The target is catechol 1,2-dioxygenase 2 from Enhygromyxa salina: MPGDVITRRGFMGLTLGAASTALTACARDSDPMTSVDAILAGTCEPPPPDGTCTVTAQDIEGPYYLPASPERSELDTVGDEGVALALSGVVTDASCTPLLDTIVEVWHADPSGAYDNSPTMNYRGWVRTGVEGIYAFTTLVPGRYLNGDTLRPSHIHFKVWRDGAPVLTSQIYFADDPQLDDDPWAEPARTVCLERDGEGVSAVFDITLA

The starting design is a 71-residue minibinder: EITVKLYIINYKKGISDYLEVDEDIDLDDVDSKTYEIDGEEKTKAELDDEDYFFIAAAYDENGNLLDRETL

The predicted pose of the binder on its target:
């Protein structure tokens, strides 16, 4: 049993991959590119659809939520440097029926790991789903930051609202992030693949409401 | 019918620190009112000097955010 789960990206030390010389010049530990490179070196493949919708679990709000963020699908409003991320998904009920008129609100750290609490509210916003239940944001991959002594993995906080009431607060994580094993909140059901998408990355996270 | 809420947000503490004002405030009076923060009553001008900002947020009868404005 234990040996069956050695899917560690850790065989990345397997060697050297031939393109090693290109990366030698850019070793920046706090750089979001370094975090994304580690994630993309993994073997994550999105599972094929299986026709089921499992209710998405609640998670903590954390200490960085701000109310009344703007309606906004393009979350980098200042032109920061970072890795472009396209996040999307479908909001459904447990019968896999798409839910319209549903607010998906997100907030996350900038590429350096800092949250914007200023009036700009950068990397904060919400969108409303239509008849297909689809939500989508364009942003930058969130940076890592310390919570106490623990470096948090890259993650996105979200709330879902229906009829003016919050119905779900949770977090999205990315597979093969080296910080996942040490994080007290990350769980496989809310961990999705980052996939190369042009010059950036994309992720799909479907939300199922009770 | 429209409900307007005020939020008073501190942006220098490193974590989110905000207050929802729990009364029906006429927006014309925002500058002249005082607000209780950490046991002290302060005006908007004093709070602006202490790295706060104000958001007026309008909600519909179902609680959906319709509009917002930094004051």
């Amino acid at each position: 049993m234990p040996g069956d789960v050695i899917t560690r990206r850790g065989f990345m030390g397997l060697t050297l991959g031939a393109a090693s010389t290109a990366l030698t010049a850019c070793a920046r530990d706090s750089d979001p590119m370094t975090s994304v490179d580690a994630i993309l070196a993994g073997t994550c493949e999105p599972p094929p659809p299986d026709g089921t919708c499992t209710v998405t679990a609640q998670d903590i709000e954390g200490p960085y939520y701000l109310p009344a963020s703007p309606e906004r699908s393009e979350l980098d409003t200042v032109g920061d440097e970072g890795v472009a991320l396209a996040l999307s998904g479908v909001v459904t009920d447990a019968s896999c029926t798409p839910l319209l008129d549903t607010i998906v609100e997100v907030w996350h750290a900038d590429p350096s790991g800092a949250y914007d609490n200023s009036p700009t509210m950068n990397y904060r916003g919400w969108v409303r789903t239509g008849v297909e239940g689809i939500y989508a944001f364009t942003t930058l991959v969130p940076g890592r930051y310390l919570n106490g002594d623990t470096l948090r993995p890259s993650h996105i906080h979200f709330k879902v609202w229906r009829d003016g009431a919050p119905v779900l607060t949770s977090q999205i994580y990315f597979a093969d992030d080296p910080q996942l094993d040490d994080d007290p909140w990350a769980e496989p059901a809310r961990t999705v693949c980052l996939e190369r998408d042009g010059e950036g990355v994309s992720a799909v996270f479907d939300i199922t409401l009770a | 019918e429209i409900t307007v809420k005020l939020y008073i947000i501190n942006y220098k503490k490193g974590i989110s620190d905000y207050l929802e004002v729990d009364e029906d405030i006429d927006l014309d009076d925002v500058d002249s009112k005082t607000y209780e923060i950490d046991g002290e009553e302060k005006t908007k001008a004093e709070l602006d000097d202490e790295d706060y900002f104000f958001i007026a947020a309008a909600y519909d009868e179902n609680g959906n955010l319709l509009d917002r404005e930094t004051l």

The site consists mostly of target loops. One stretch, Pro63 to Pro70, presents nonpolar surfaces and exposed backbone groups, and a second runs from Asn117 to Pro119. The starting binder also reaches the target's Trp126, on a strand, and Gly164, in another loop. All structures are computed, and so is every judgment of whether a substitution strengthens, weakens or maintains binding.

## Trial 1: I15K and F53M

Binder Ile15, in a loop, packs against target Pro63 and Tyr64 and makes a backbone hydrogen bond to Asn117. Binder Phe53, on strand 5, lies against target Ser118 and Pro119. For the I15K/F53M variant, the predicted interface is far from settled and binding is expected to be worse than for the starting design. No reliable pose emerges. A charge placed against nonpolar rings or the loss of a flat aromatic face could be responsible, but the two are not separated here. The starting design remains the running best.

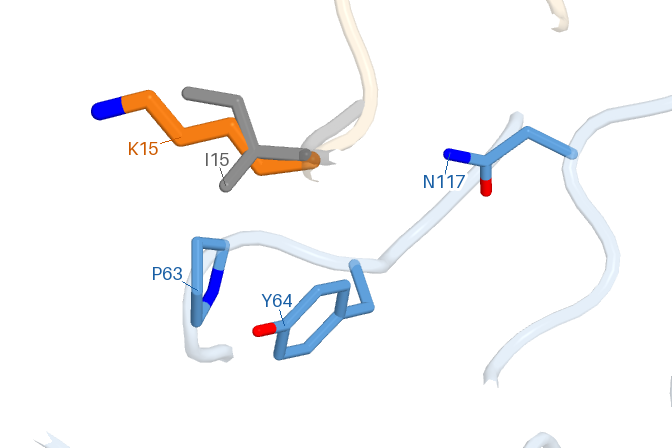
I15K, overlaid on the earlier pose near target Pro63, Tyr64 and Asn117, with the old side chain gray, the new one orange and target residues blue. Here and below, any dashes link polar atoms that lie close in one sampled model; the description keeps to bonds found in a majority of the models.

## Trial 2: N62F and R68Q

Binder Asn62, in a loop, forms a backbone-to-backbone hydrogen bond with target Gly164. Binder Arg68, on strand 6, hydrogen-bonds to the backbone of target Ala68 and rests on Pro70. One would expect the N62F/R68Q variant to bind much more tightly than the running best, and both substitutions are carried forward.

Binder Phe62 only grazes target Asp163 and Gly164. Binder Gln68 retains the arginine's contacts and adds packing on target Ser69, while binder Ile55 gains a contact with target Met121. The shorter, neutral glutamine may let the strands sit closer to the target, although neither substitution can be credited alone.

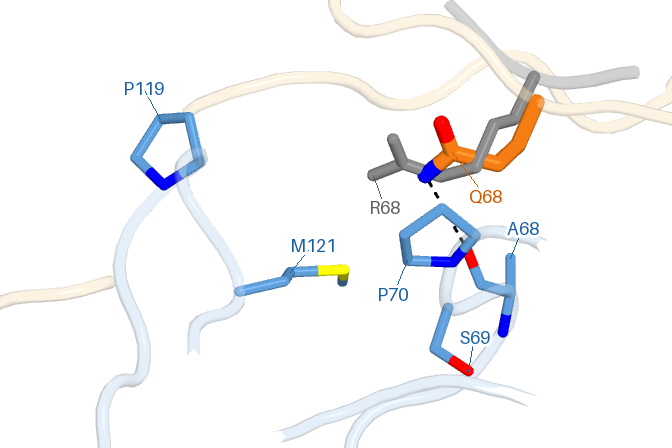
R68Q with target Ala68, Ser69, Pro70, Pro119 and Met121.

## Trial 3: D31E

Binder Asp31 lies in helix 1 and has no persistent contact with the target. The prediction for D31E is much worse binding, and the aspartate stays. Glu31 is likewise out of contact, and binder Gln68 loses its packing on target Ser69. The contacts do not account for so large an effect from an added methylene.

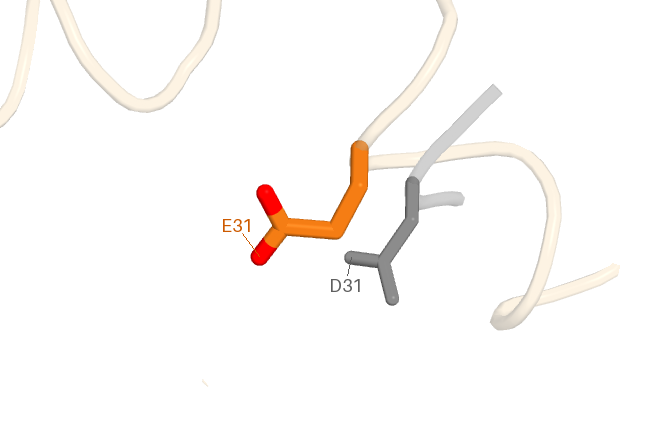
D31E, with no target residue near enough to be drawn.

## Trial 4: Y11E

Binder Tyr11, in a loop, packs against target Asn117 and Ser118 in the starting model. The Y11E variant's predicted grip on the target is far looser than before, so it is set aside. The variant cannot be placed with confidence. Glutamate probably lacks the breadth to cover this loop, and its charge would be costly to shield from water without a partner.

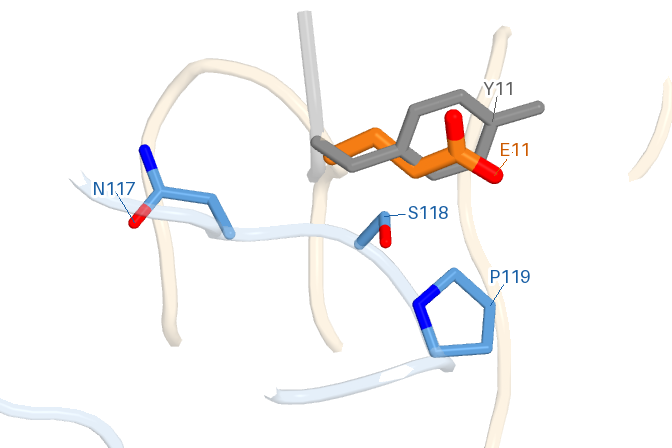
Y11E, overlaid on the earlier pose near target Asn117, Ser118 and Pro119.

## Trial 5: L65I

Binder Leu65 is a loop residue that packs against target Ala68 and Trp126. For the L65I variant, the modelled interface binds better, and this becomes the running best. Ile65 keeps both contacts and adds a hydrogen bond from its backbone to target Arg128. Isoleucine is similarly hydrophobic but branches nearer the main chain, which may steady the loop in a favorable position.

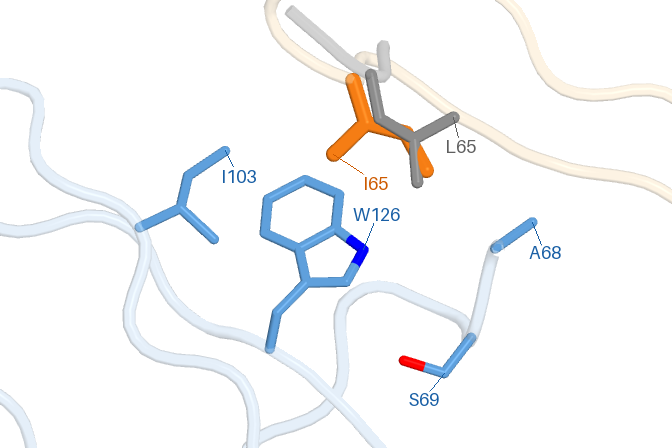
L65I with target Ala68, Ser69, Ile103 and Trp126.

## Trial 6: F53L

Binder Phe53 still covers target Ser118 and Pro119. One would expect the F53L variant to bind much more weakly than the running best, and phenylalanine is retained. No dependable pose is found. Aromatic faces pack well against proline rings, and the smaller, branched leucine may not reproduce that fit, so hydrophobicity alone appears insufficient.

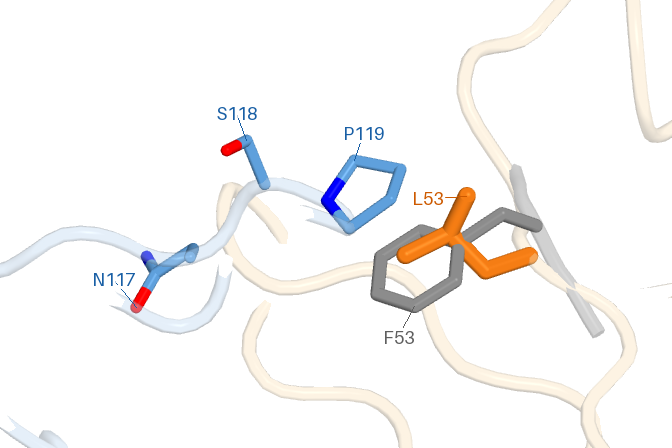
F53L, overlaid on the earlier pose near target Asn117, Ser118 and Pro119.

## Trial 7: D22T

Binder Asp22 sits in a loop with no lasting target contact. For D22T, the likely result is little or no change in binding, and the running best stands. Thr22 also stays clear of the target, which may explain why removing this charge matters little.

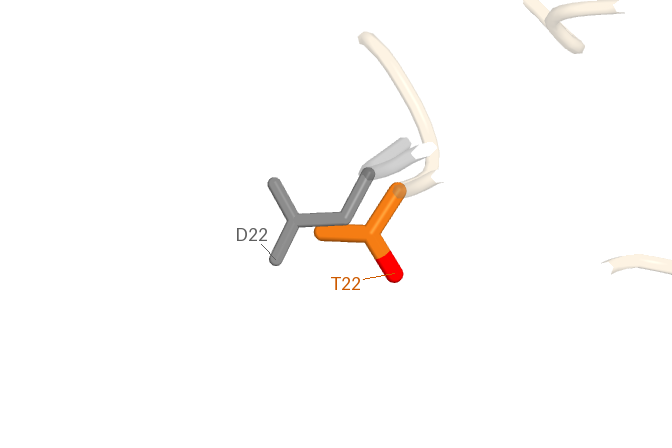
D22T, with no target residue within drawing range.

## Trial 8: I15L

In the running best, binder Ile15 packs against target Pro63. The I15L variant's computed grip is about as tight as before, and the substitution is not adopted. The pose shifts, and Leu15 touches both Pro63 and Tyr64 of the target. This patch seems to accept either shape of a medium-sized aliphatic side chain, with no net benefit from the added contact.

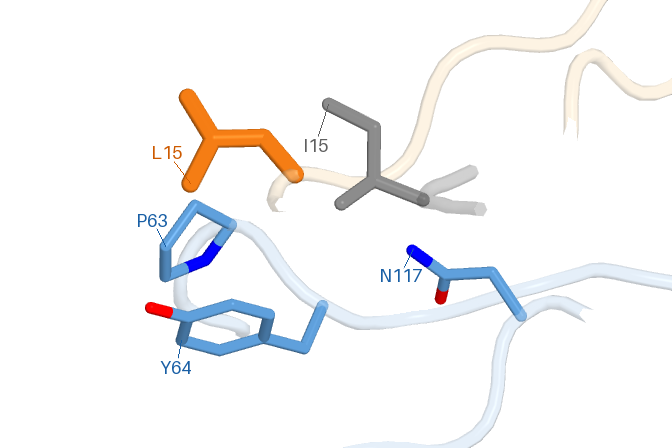
I15L with target Pro63, Tyr64 and Asn117.

## Trial 9: I65E

Binder Ile65 packs against target Ala68 and Trp126, with its backbone hydrogen-bonded to Arg128. For the I65E variant, predicted binding at the interface is much worse, and isoleucine stays. The model yields no trustworthy pose. A carboxylate is probably a poor partner for an alanine methyl group and an indole ring, even with an arginine nearby.

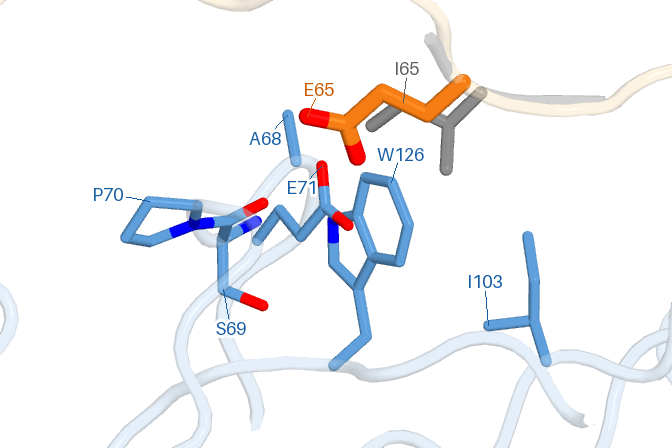
I65E, overlaid on the earlier pose near target Ala68, Ser69, Pro70, Glu71, Ile103 and Trp126.

## Trial 10: N64E and I65F

Binder Asn64 packs against target Asp163 and hydrogen-bonds to the backbone of Gly164. Its neighbor Ile65 contacts target Ala68, Trp126 and Arg128. One would expect the N64E/I65F variant to bind far more weakly than the running best, and neither substitution is kept.

Binder Glu64 forms a salt bridge with target Arg128 and hydrogen bonds to the backbone of Asp163 and Gly164, but it also presses its charge close to that of Asp163. Binder Phe65 preserves the isoleucine's contacts. The pose shifts, and binder Gln68 leaves target Ser69. Charge repulsion, the larger ring or both may outweigh the new salt bridge.

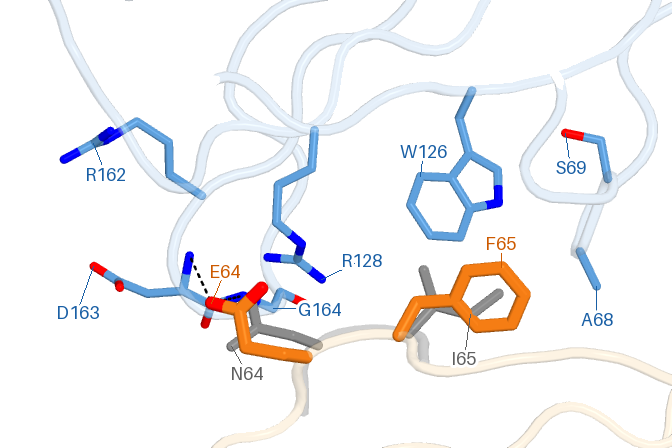
N64E and I65F, with the old binder overlaid on the new pose, near target Ala68, Trp126, Arg128, Asp163 and Gly164.

## Trial 11: Y11V, I15V and F53V

Binder Tyr11 and Phe53 both pack against target Ser118 and Pro119 at this stage, and binder Ile15 meets target Pro63. The forecast for Y11V/I15V/F53V is much worse binding, leaving the running best unchanged. The variant has no well-defined pose. Each valine is smaller than the residue it replaces, so together they probably leave gaps against both target loops, although their separate contributions are unknown.

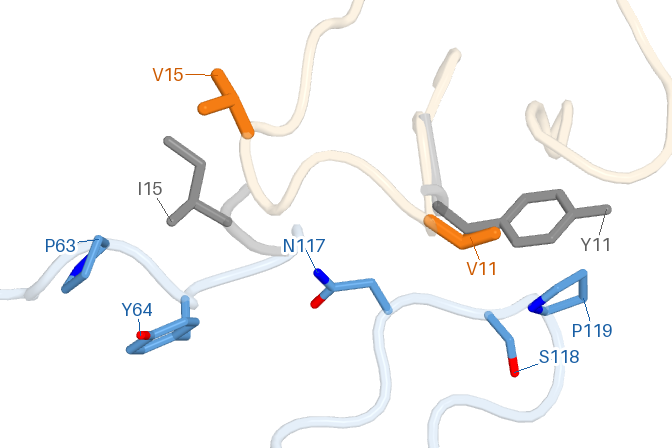
Y11V and I15V, overlaid on the earlier pose near target Pro63, Tyr64, Asn117, Ser118 and Pro119.

## Trial 12: F53W

This trial places a larger aromatic residue where binder Phe53 meets target Ser118 and Pro119. The F53W variant's modelled grip is far looser than before, and it is not carried forward. Its placement on the target is uncertain. The indole may be too bulky among the present neighboring side chains, which would mean that fit matters as well as aromatic character.

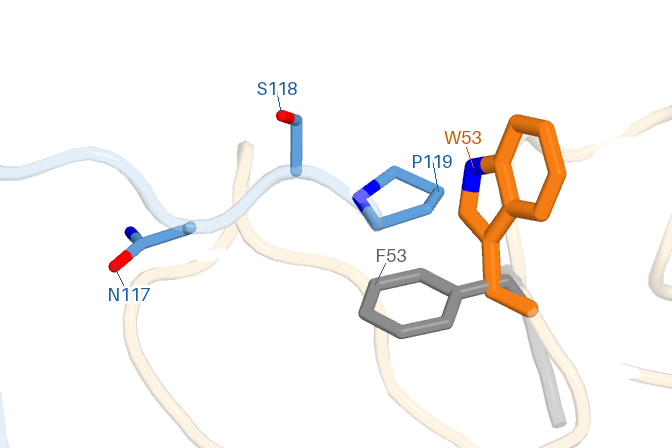
F53W, overlaid on the earlier pose near target Asn117, Ser118 and Pro119.

## Trial 13: F53W, I55L and T70V

Binder Phe53 lies on target Ser118 and Pro119, and binder Ile55, on the same strand, meets target Met121. Binder Thr70, on strand 6, just brushes target Pro119. For the F53W/I55L/T70V variant, the interface is predicted to bind better, and all three substitutions enter the running best.

In a shifted pose, binder Trp53 hydrogen-bonds to the backbone of target Asn117 and packs against Ser118, Pro119 and Met121. Binder Leu55 spans target Ala68 and Met121, and binder Val70 settles against target Pro119. Binder Ile15 also reaches target Tyr64, while binder Tyr11 loses target Pro119 and binder Ile65 loses its bond to target Arg128. Because F53W alone is unfavorable, the gain depends on one or both accompanying substitutions. They may reshape the surrounding nonpolar surface so that the indole fits.

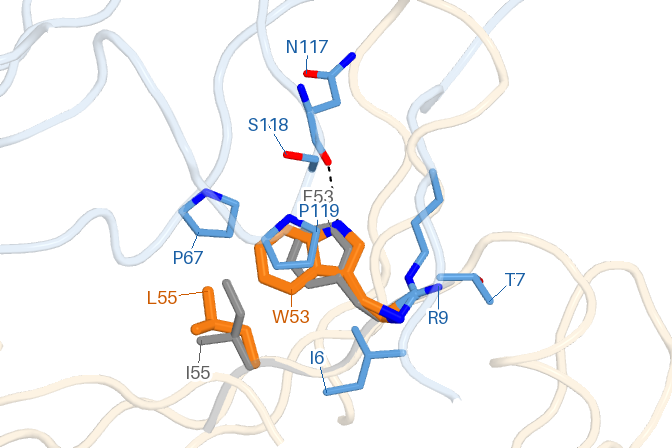
F53W and I55L, with the old binder overlaid on the new pose, near target residues including Pro67, Asn117, Ser118 and Pro119.

## Trial 14: Y7F and N64H

Binder Tyr7, on strand 1, packs against target Pro67 and Ala68, and binder Asn64 hydrogen-bonds to the backbone of target Gly164. One would expect the Y7F/N64H variant to bind much more weakly than the running best, so both original residues remain.

Binder Phe7 contacts only target Pro67, and binder His64 merely skims target Asp163 and Gly164. The pose moves, separating binder Ile15, Ser16 and Gln68 from their packing on target Tyr64, Leu66 and Ser69, respectively. Loss of either the tyrosine hydroxyl or the asparagine's hydrogen bond could underlie this wider loosening.

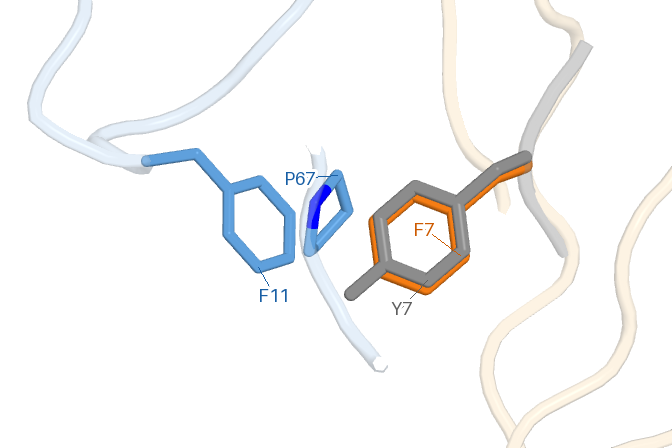
Y7F, with the old binder overlaid on the new pose, near target Phe11 and Pro67.

## Trial 15: Y18R and Q68L

Binder Tyr18, on strand 2, rests against target Pro67. Binder Gln68 hydrogen-bonds to the backbone of target Ala68 and packs on Ser69 and Pro70. For Y18R/Q68L, the likely result is much worse binding, and the pair is dropped. No convincing pose is obtained. Arginine removes an aromatic partner for the proline, and leucine's side chain cannot form hydrogen bonds, so either could be the cause.

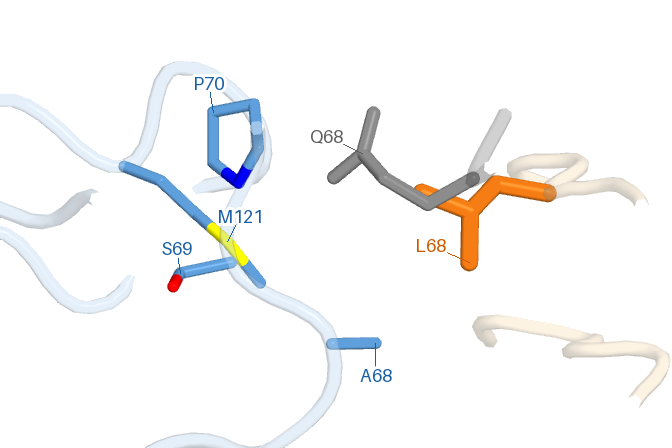
Q68L with target Ala68, Ser69, Pro70 and Met121.

## Final design

The overall best is the design from trial 13: EITVKLYIINYKKGISDYLEVDEDIDLDDVDSKTYEIDGEEKTKAELDDEDYWFLAAAYDEFGNILDQEVL

It carries F53W, I55L, N62F, L65I, R68Q and T70V. Its interface is modelled with confidence, and it is predicted to bind far better than the starting design.

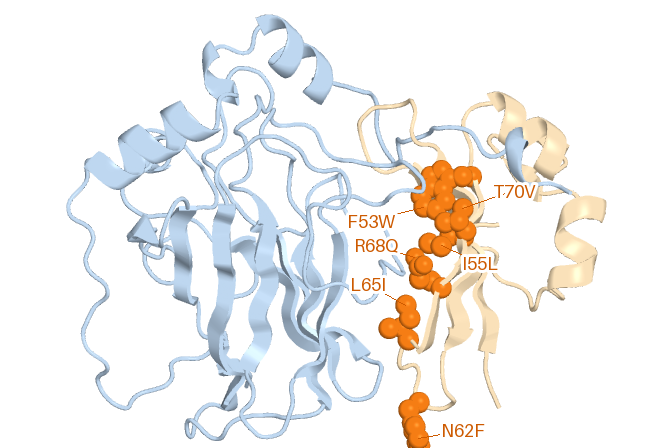
The final complex, with the target pale blue, the binder pale orange and side chains that differ from the start as orange spheres.

## What the target wants from a binder

Along target Pro63 to Pro70, the predictions favor nonpolar packing combined with hydrogen bonds to the backbone. Binder position 15 suits isoleucine or leucine, and position 65 suits isoleucine, against target Ala68 and Trp126. The preferred design has binder Tyr7 and Tyr18 on target Pro67, neutral Gln68 bonded to the backbone of target Ala68, and Asn64 bonded to that of target Gly164, although these positions were varied only in combinations. Binder Ser16, bonded to the backbone of target Pro63 to Tyr65, and binder Ile9, on target Leu66, were never varied.

At target Asn117 to Met121, the predictions favor well-fitted aromatic residues: tyrosine at binder position 11, and at position 53 either phenylalanine or, preferably, tryptophan accompanied by Leu55 and Val70.

They disfavor glutamate at binder positions 11 and 65, smaller aliphatic residues at 53, and tryptophan there without adjustment of its neighbors. An acidic residue beside target Asp163 is also suspect. Positions outside the interface need checking too, since D22T is predicted to be neutral while the conservative D31E is strongly disfavored.